A histidine on a surface loop is the landmark of this site, flanked by helices bearing alanines, glutamines and glutamates. The target is an AAA domain-containing protein from Gammaproteobacteria, possibly a single domain of it, and the binder is a nanobody. All structures and binding changes here are computed, and none has been checked by measurement.

Target: MHTLAFYNLKGGVGKTAAAVNLAWCAAQDGLTTCLWDLDPQGAASWYLRDTTGLEVKAKKLLKGKNALENQVRATELPGLDLIPADTTYRHLDLLFEQSDKPREILAKLVSPLADRYHLLVLDCPPSFSRLSENVFALSDAVAVPLIPTPLSIRAFSQVSEFLQQKQLDRGQLFPFFSMVDKRRMLHRQWLEAPPAELPNLLSAYVPYASAVEQMGQHQSPVNQFAAHSPAAAAYQALWEELRVYLRLV

Starting nanobody: QVQLQESGGGLVQAGGSLRLSCAASGSIGRILSMGWYRQAPGKEREQVAGIFRGGNTIYADSVKGRFTISRDNDTVYLQMNSLKPEDTAVYYCAALVLYYGPRPTVYVYWGQGTQVTVSS

Predicted starting complex, target first:
Amino acid sequence: MHTLAFYNLKGGVGKTAAAVNLAWCAAQDGLTTCLWDLDPQGAASWYLRDTTGLEVKAKKLLKGKNALENQVRATELPGLDLIPADTTYRHLDLLFEQSDKPREILAKLVSPLADRYHLLVLDCPPSFSRLSENVFALSDAVAVPLIPTPLSIRAFSQVSEFLQQKQLDRGQLFPFFSMVDKRRMLHRQWLEAPPAELPNLLSAYVPYASAVEQMGQHQSPVNQFAAHSPAAAAYQALWEELRVYLRLV
Amino acid sequence: QVQLQESGGGLVQAGGSLRLSCAASGSIGRILSMGWYRQAPGKEREQVAGIFRGGNTIYADSVKGRFTISRDNDTVYLQMNSLKPEDTAVYYCAALVLYYGPRPTVYVYWGQGTQVTVSS
Repeated sequence: MHTLAFYNLKGGVGKTAAAVNLAWCAAQDGLTTCLWDLDPQGAASWYLRDTTGLEVKAKKLLKGKNALENQVRATELPGLDLIPADTTYRHLDLLFEQSDKPREILAKLVSPLADRYHLLVLDCPPSFSRLSENVFALSDAVAVPLIPTPLSIRAFSQVSEFLQQKQLDRGQLFPFFSMVDKRRMLHRQWLEAPPAELPNLLSAYVPYASAVEQMGQHQSPVNQFAAHSPAAAAYQALWEELRVYLRLV
Repeated sequence: QVQLQESGGGLVQAGGSLRLSCAASGSIGRILSMGWYRQAPGKEREQVAGIFRGGNTIYADSVKGRFTISRDNDTVYLQMNSLKPEDTAVYYCAALVLYYGPRPTVYVYWGQGTQVTVSS
């Protein structure tokens, strides 16, 4: 089982939309895929039509029983399953601090899923926390959506510094530009000549698009209602690039 | 460049049938999906049906049970049964094409459109 995480310190950068669309791209490629919505706000769960949350609270999941597997939901999308968001996820850091191995909790919880899934996708809340340490330790790749702005470069540098300080850097960070508007000169310039602060920047990017905004109304990936839109093409290109780094066939 | 050529449009009475076809040519890329769209006068273009490489299909609610999309290699078909005056529109073919390489790219291509007119 491979693990792909979506992470950023900033909200409103298209993180959850990318997570949902790429999880669906993987499922369409015949990979059995599970999306774990780790954000207590539950946007990914909403996009996949699940508002029920967990049957058990996050504390019980951390006990290392097969409880995580029991929280898996089938979606209406063949080959894509969901572990839904829950409001108790906002307390996870407190629970992680009580563990002898606070960085290895998620790895232990997800290990039984390896028999069922080719790919686990994590949609992560925007914070520096024990949860994010677990995500960085577990994930084979961490996709980082960035709006092409100087503040986004600063935020990415903070993430990179955090990984170095925690000794978690394995070269797993893959930034990509999101909400790209080619009418803006800075966006065009950085697509052609990426900043040196963004090593491993993906060549695929996601345009600013109304179809992405409409995902909340349709409660589905973009290609289910706008299959031949620029956004659908962009998510497909992003998946094709990431699957190479994940060594998925 | 991929070129999409639609055919099979025309005038038909309400309750009748038409079969649209769209052939994709000139592609060295992989066609990931093909679909049909329509635009009536004064309306926005809307998705009618789509078919993905894996065989999955999608339909607009207004055509479910009456229209059937199918694909044979690089040709997509739309079988249109029980036609209504509301189905009158220009019908467009679209394709999503992947080009492999060190920087994989995905493009959307459009046909020129074919008129479908359903008389009452």

Numbering runs sequentially along each chain, not by an antibody scheme. Every mutation is in the nanobody and is made on the template, the best design so far.

## Trial 1

Q: Ser33 in CDR1 hydrogen-bonds to target His228, and Arg103 in CDR3 rests against target Ser203. What follows from Ser33 to Arg with Arg103 to Lys?

A: A large predicted loss, with no reliable binding pose. Arginine may be too bulky beside the histidine, but neither mutation is tested alone.

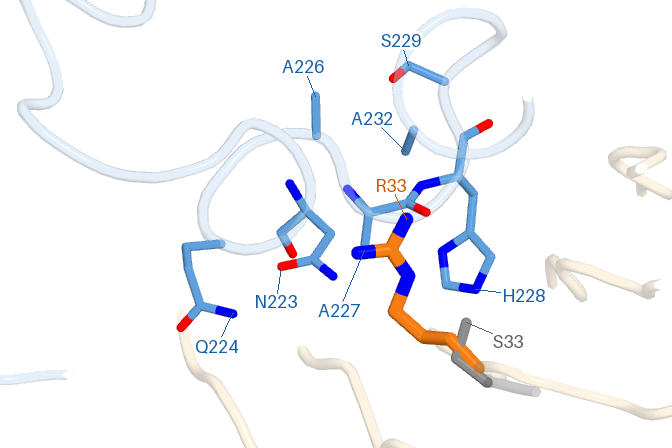
Ser33 to Arg near target His228, overlaid on the template's pose, with the old side chain gray, the new one orange and target residues blue. Each close-up shows one of several predicted models, with close polar atoms joined by dashes; the text goes by what most predictions agree on, which may be fewer bonds.

## Trial 2

Q: Phe52 in CDR2 lies against target Asn223 and Ala227, and Ala94 in CDR3 against target His228. How does Phe52 to His with Ala94 to Leu fare?

A: Predicted binding falls sharply, and the model cannot place the nanobody with confidence. A more polar ring at 52 or crowding at 94 could be responsible.

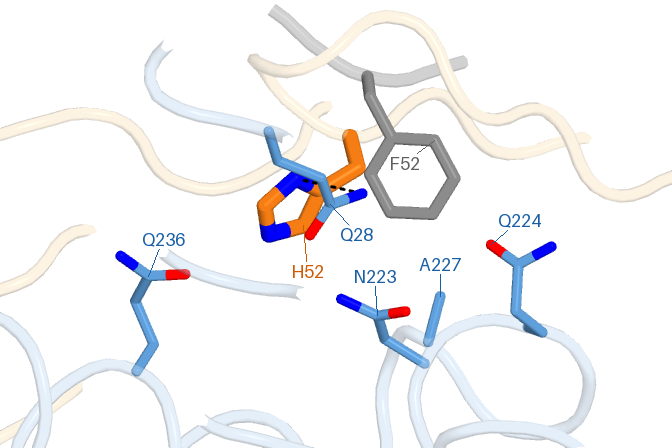
Phe52 to His, with target Asn223 and Ala227.

## Trial 3

Q: Ser33 bonds to target His228, while Ile58 in CDR2 contacts target Gln224. What about Ser33 to Gly with Ile58 to Val?

A: The pair brings a large predicted loss and an uncertain pose. Glycine removes a hydrogen-bonding hydroxyl and valine trims the packing surface; either could matter.

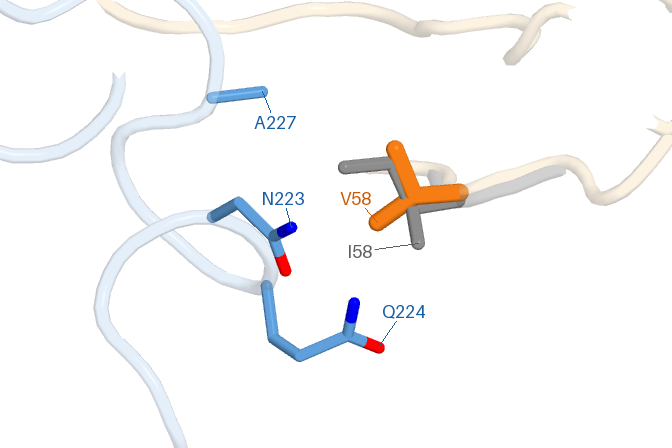
Ile58 to Val near target Gln224, overlaid on the template's pose.

## Trial 4

Q: Ala95 in CDR3 only grazes target His228. What does Ala95 to Thr do?

A: It gives a predicted gain and joins the template. Thr95 also just grazes the histidine, so contacts do not explain the result. Its branched side chain may steady the base of CDR3.

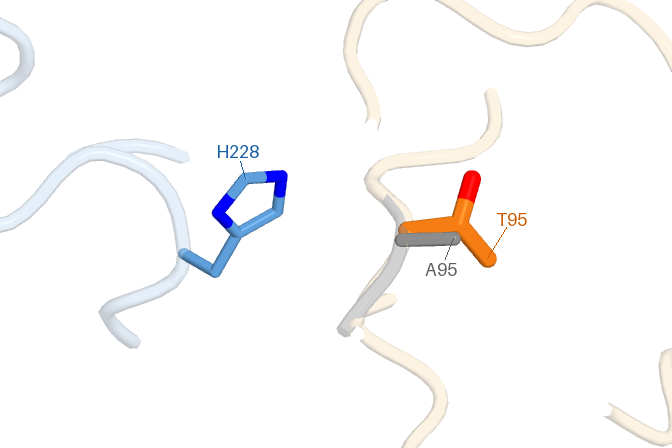
Ala95 to Thr beside target His228.

## Trial 5

Q: Phe52 covers target Asn223 and Ala227. What is the effect of Phe52 to Val?

A: The predicted loss is large, and no dependable pose emerges. Valine is hydrophobic too, but probably too short to cover what the ring does.

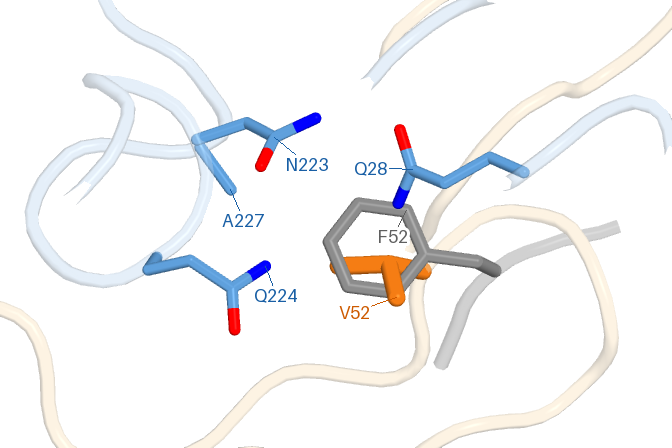
Phe52 to Val, with target Asn223 and Ala227.

## Trial 6

Q: Arg103 leans on target Ser203. How does Arg103 to Glu compare?

A: It produces a large predicted loss, although Glu103 still meets Ser203. The reversed charge may be unwelcome near target Glu240 and Glu241, which neighboring nanobody Pro104 touches in the starting design.

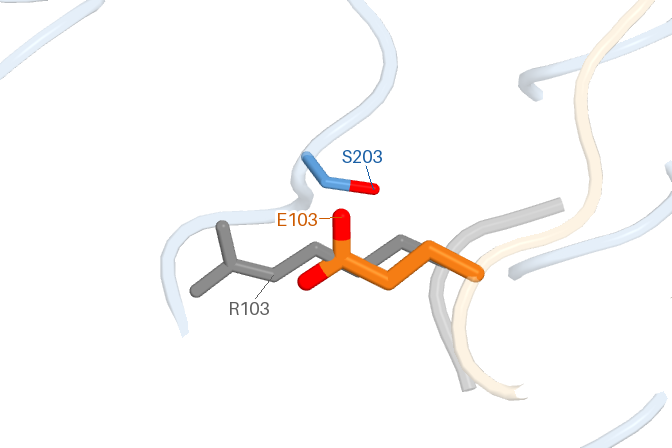
Arg103 to Glu beside target Ser203.

## Trial 7

Q: In CDR3, Leu98 presses on target Glu240 and Tyr100 brushes it. What comes of Leu98 to Gln with Tyr100 to Trp?

A: A large predicted loss follows, leaving the pose unresolved. Glutamine may pack less well along the glutamate's carbon chain, or tryptophan may not fit.

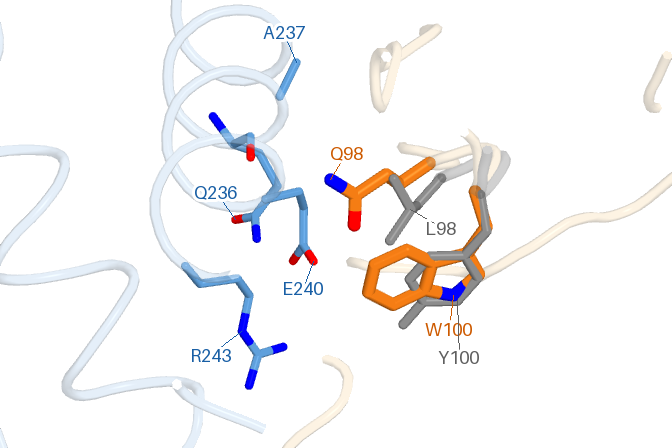
Leu98 to Gln and Tyr100 to Trp near target Glu240 and Arg243, overlaid on the template's pose.

## Trial 8

Q: Leu96 in CDR3 sits on target Ala233. What happens with Leu96 to Met?

A: The result is a predicted gain, and Met96 is kept. It reaches target Ala232, Ala233 and Gln236, probably because a longer, flexible chain can follow the helix surface. Elsewhere, Phe52 gains contact with target Gln28, Arg103 hydrogen-bonds to target Ser203, and framework Trp110 meets target His228.

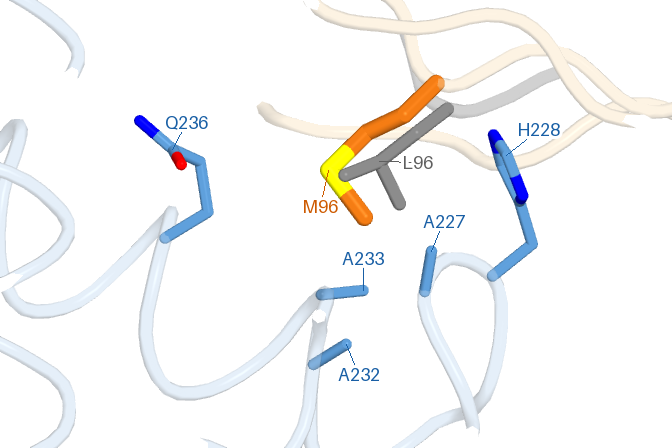
Leu96 to Met, with target Ala232, Ala233 and Gln236.

## Trial 9

Q: Leu32 in CDR1 rests on target Gln236. Where does Leu32 to Pro lead?

A: To a large predicted loss. Pro32 still touches Gln236, but Arg103 lets go of target Ser203, and Trp110 of target His228. Proline's rigid backbone may distort CDR1 and disturb the wider fit.

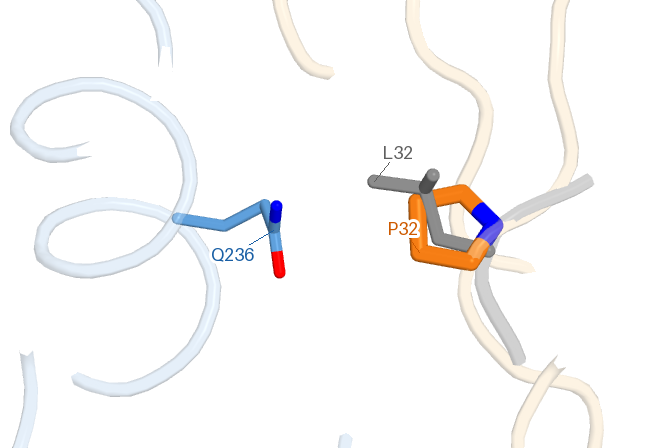
Leu32 to Pro beside target Gln236.

## Trial 10

Q: Asn56 in CDR2 skims target Trp24 and Gln28, and Ala94 contacts target His228. What about Asn56 to Phe with Ala94 to Arg?

A: The model finds no convincing pose and predicts a large loss. As in trial 2, a bigger residue at 94 may crowd the histidine, though Phe56 could also be the cause.

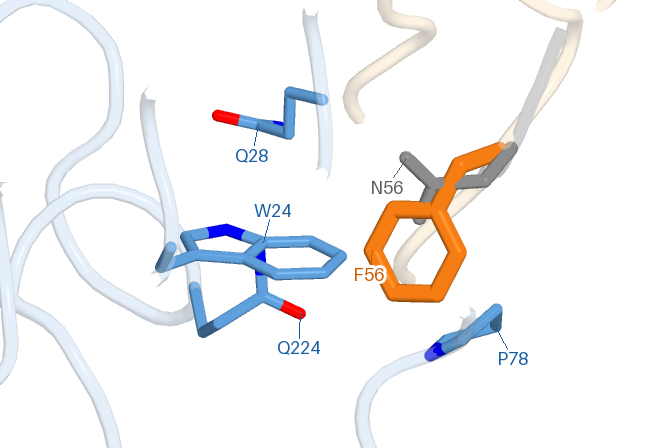
Asn56 to Phe near target Trp24 and Gln28, overlaid on the template's pose.

## Trial 11

Q: Leu32 lies against target Gln236, while Gly54 in CDR2 has no lasting target contact. How does Leu32 to Met with Gly54 to Ser fare?

A: Together they yield a predicted gain, and both enter the template. Ser54 packs against target Gln28, while Met32 only brushes target Gln236 and Glu240. Nanobody Gln47 loses contact with target Phe225, and nanobody Arg53 its salt bridge to target Asp29. The serine contact may help, but the credit cannot be divided.

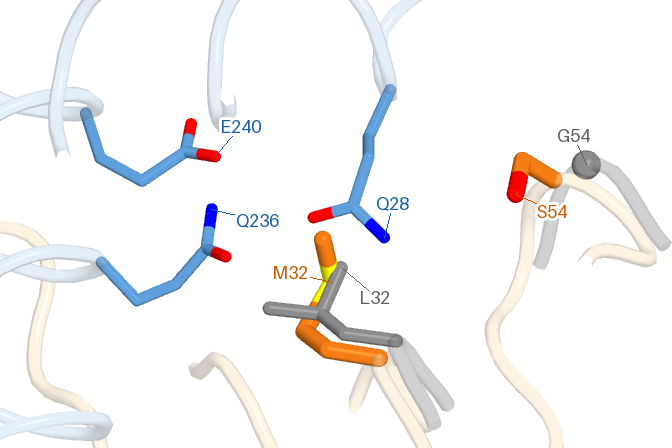
Leu32 to Met and Gly54 to Ser, with target Gln28, Gln236 and Glu240.

## Trial 12

Q: Pro102 in CDR3 makes no persistent contact with the target. What does Pro102 to Arg do?

A: It causes a large predicted loss. Arg102 makes no steady contact either, so the explanation may lie within the nanobody, where proline could hold the loop in shape.

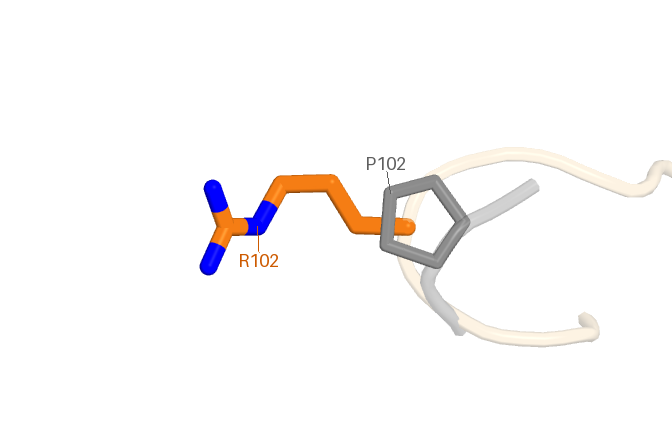
Pro102 to Arg, with no target residue close enough to draw.

## Trial 13

Q: Thr95 grazes target His228, and Tyr100 lightly touches target Glu240 and Arg243. What follows from Thr95 to Ala with Tyr100 to Arg?

A: Predicted binding drops steeply, with no trustworthy pose. The pair undoes the gain of trial 4, but this trial cannot separate that from the arginine's effect.

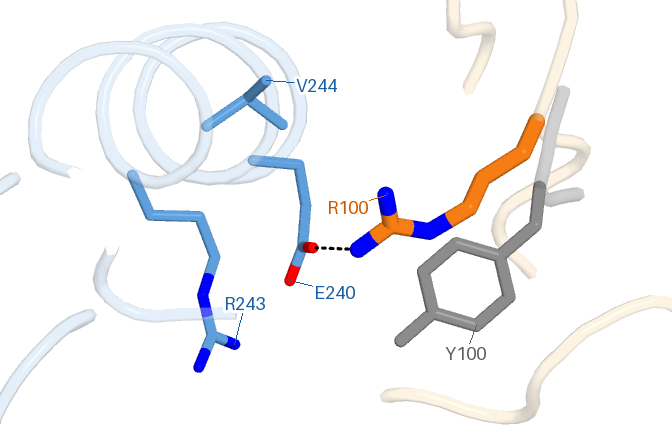
Tyr100 to Arg, with target Glu240 and Arg243.

## Trial 14

Q: Thr95 makes only slight contact with target His228. What is the effect of Thr95 to Ala alone?

A: Again the predicted loss is large, so this reversal could account for trial 13. Ala95 keeps the same slight contact, which suggests that threonine acts through the nanobody's own structure.

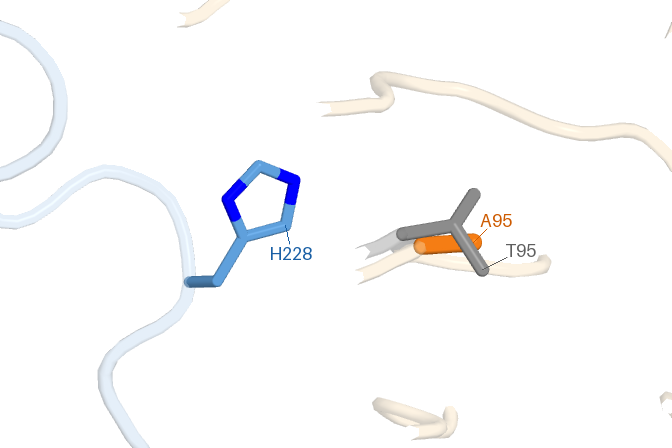
Thr95 to Ala beside target His228.

## Trial 15

Q: Asn56 skims target Trp24, and Tyr100 brushes target Glu240 and Arg243. How does Asn56 to Thr with Tyr100 to Arg compare?

A: Predicted binding is essentially unchanged, and the template stays. Thr56 has no steady contact. Arg100 forms a salt bridge with Glu240 but also approaches the positive Arg243, so attraction and repulsion may cancel.

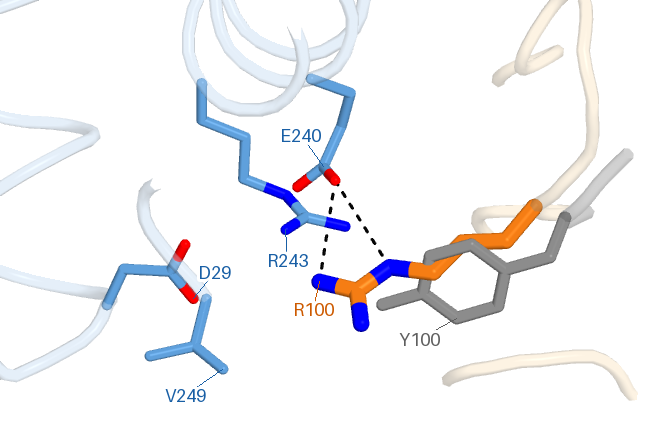
Tyr100 to Arg near target Glu240 and Arg243.

## Trial 16

Q: Arg103 rests against target Ser203. What happens with Arg103 to Tyr?

A: A large loss is predicted. Tyr103 keeps the contact, but the pose shifts. Since glutamate also fares poorly here, arginine's reach and positive charge may both matter.

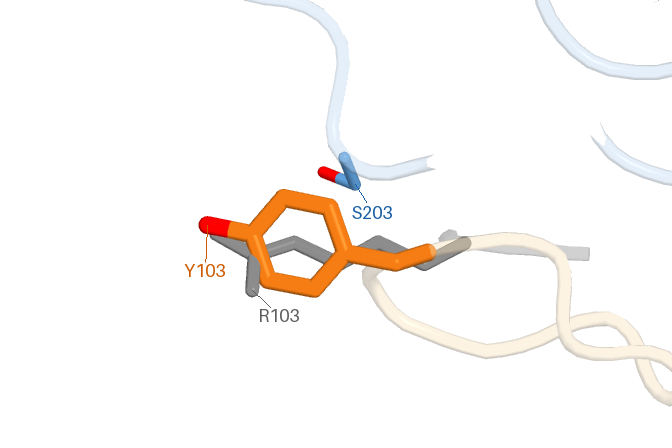
Arg103 to Tyr beside target Ser203.

## Trial 17

Q: Phe52 now spans target Gln28, Asn223 and Ala227. What comes of Phe52 to Trp?

A: A predicted loss, though milder than with valine. Trp52 keeps all three contacts and nanobody Gln47 regains target Phe225, but Ser54 leaves target Gln28. The larger ring may nudge CDR2 out of place.

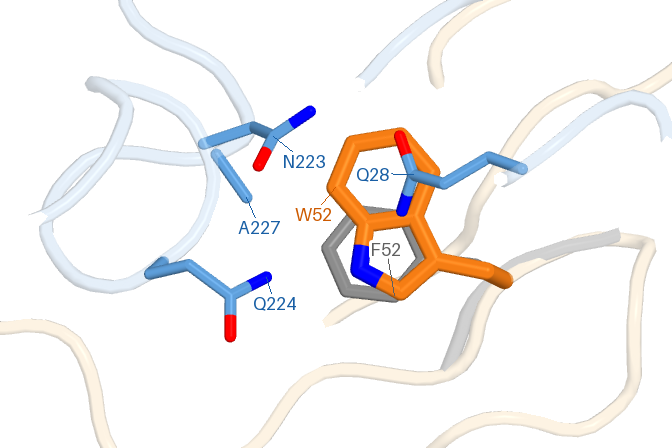
Phe52 to Trp, with target Gln28, Asn223 and Ala227.

## The final design

The best design comes from trial 11 and carries Leu32 to Met, Gly54 to Ser, Ala95 to Thr and Leu96 to Met. It shows a large predicted gain over the start, with a confidently modelled interface.

Final nanobody: QVQLQESGGGLVQAGGSLRLSCAASGSIGRIMSMGWYRQAPGKEREQVAGIFRSGNTIYADSVKGRFTISRDNDTVYLQMNSLKPEDTAVYYCATMVLYYGPRPTVYVYWGQGTQVTVSS

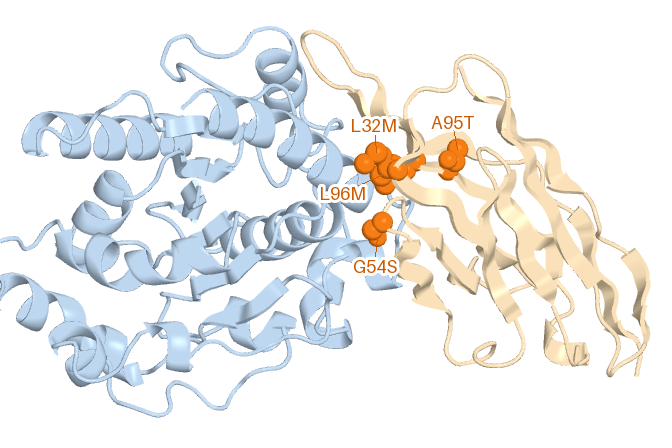
The final complex, with the target pale blue, the nanobody pale orange and the mutated side chains as orange spheres.

## What the target wants

The predictions favor a close fit around target His228. Nanobody Ser33 and Tyr37 hydrogen-bond to it, Ala94, Val108 and Trp110 pack around it, and Gln47 bonds to the backbone of neighboring target Ala227. Small side chains at 33 and 94 look safest, although both are changed only in pairs.

Along the target helix from Ala232 to Glu240, the models favor nonpolar packing from nanobody Met96, Leu98, Pro104 and Val106, with flexible methionine preferred to leucine at 96. In CDR2, phenylalanine appears the right size at 52, flanked by Ser54 on target Gln28 and Ile58 on target Gln224. Arginine is favored at 103, against target Ser203. Thr95 and Pro102 are worth keeping despite little or no target contact.

The predictions argue against proline at 32, valine or tryptophan at 52, and glutamate or tyrosine at 103. Arginine at 100 shows no evident benefit, perhaps because target Glu240 has Arg243 close beside it.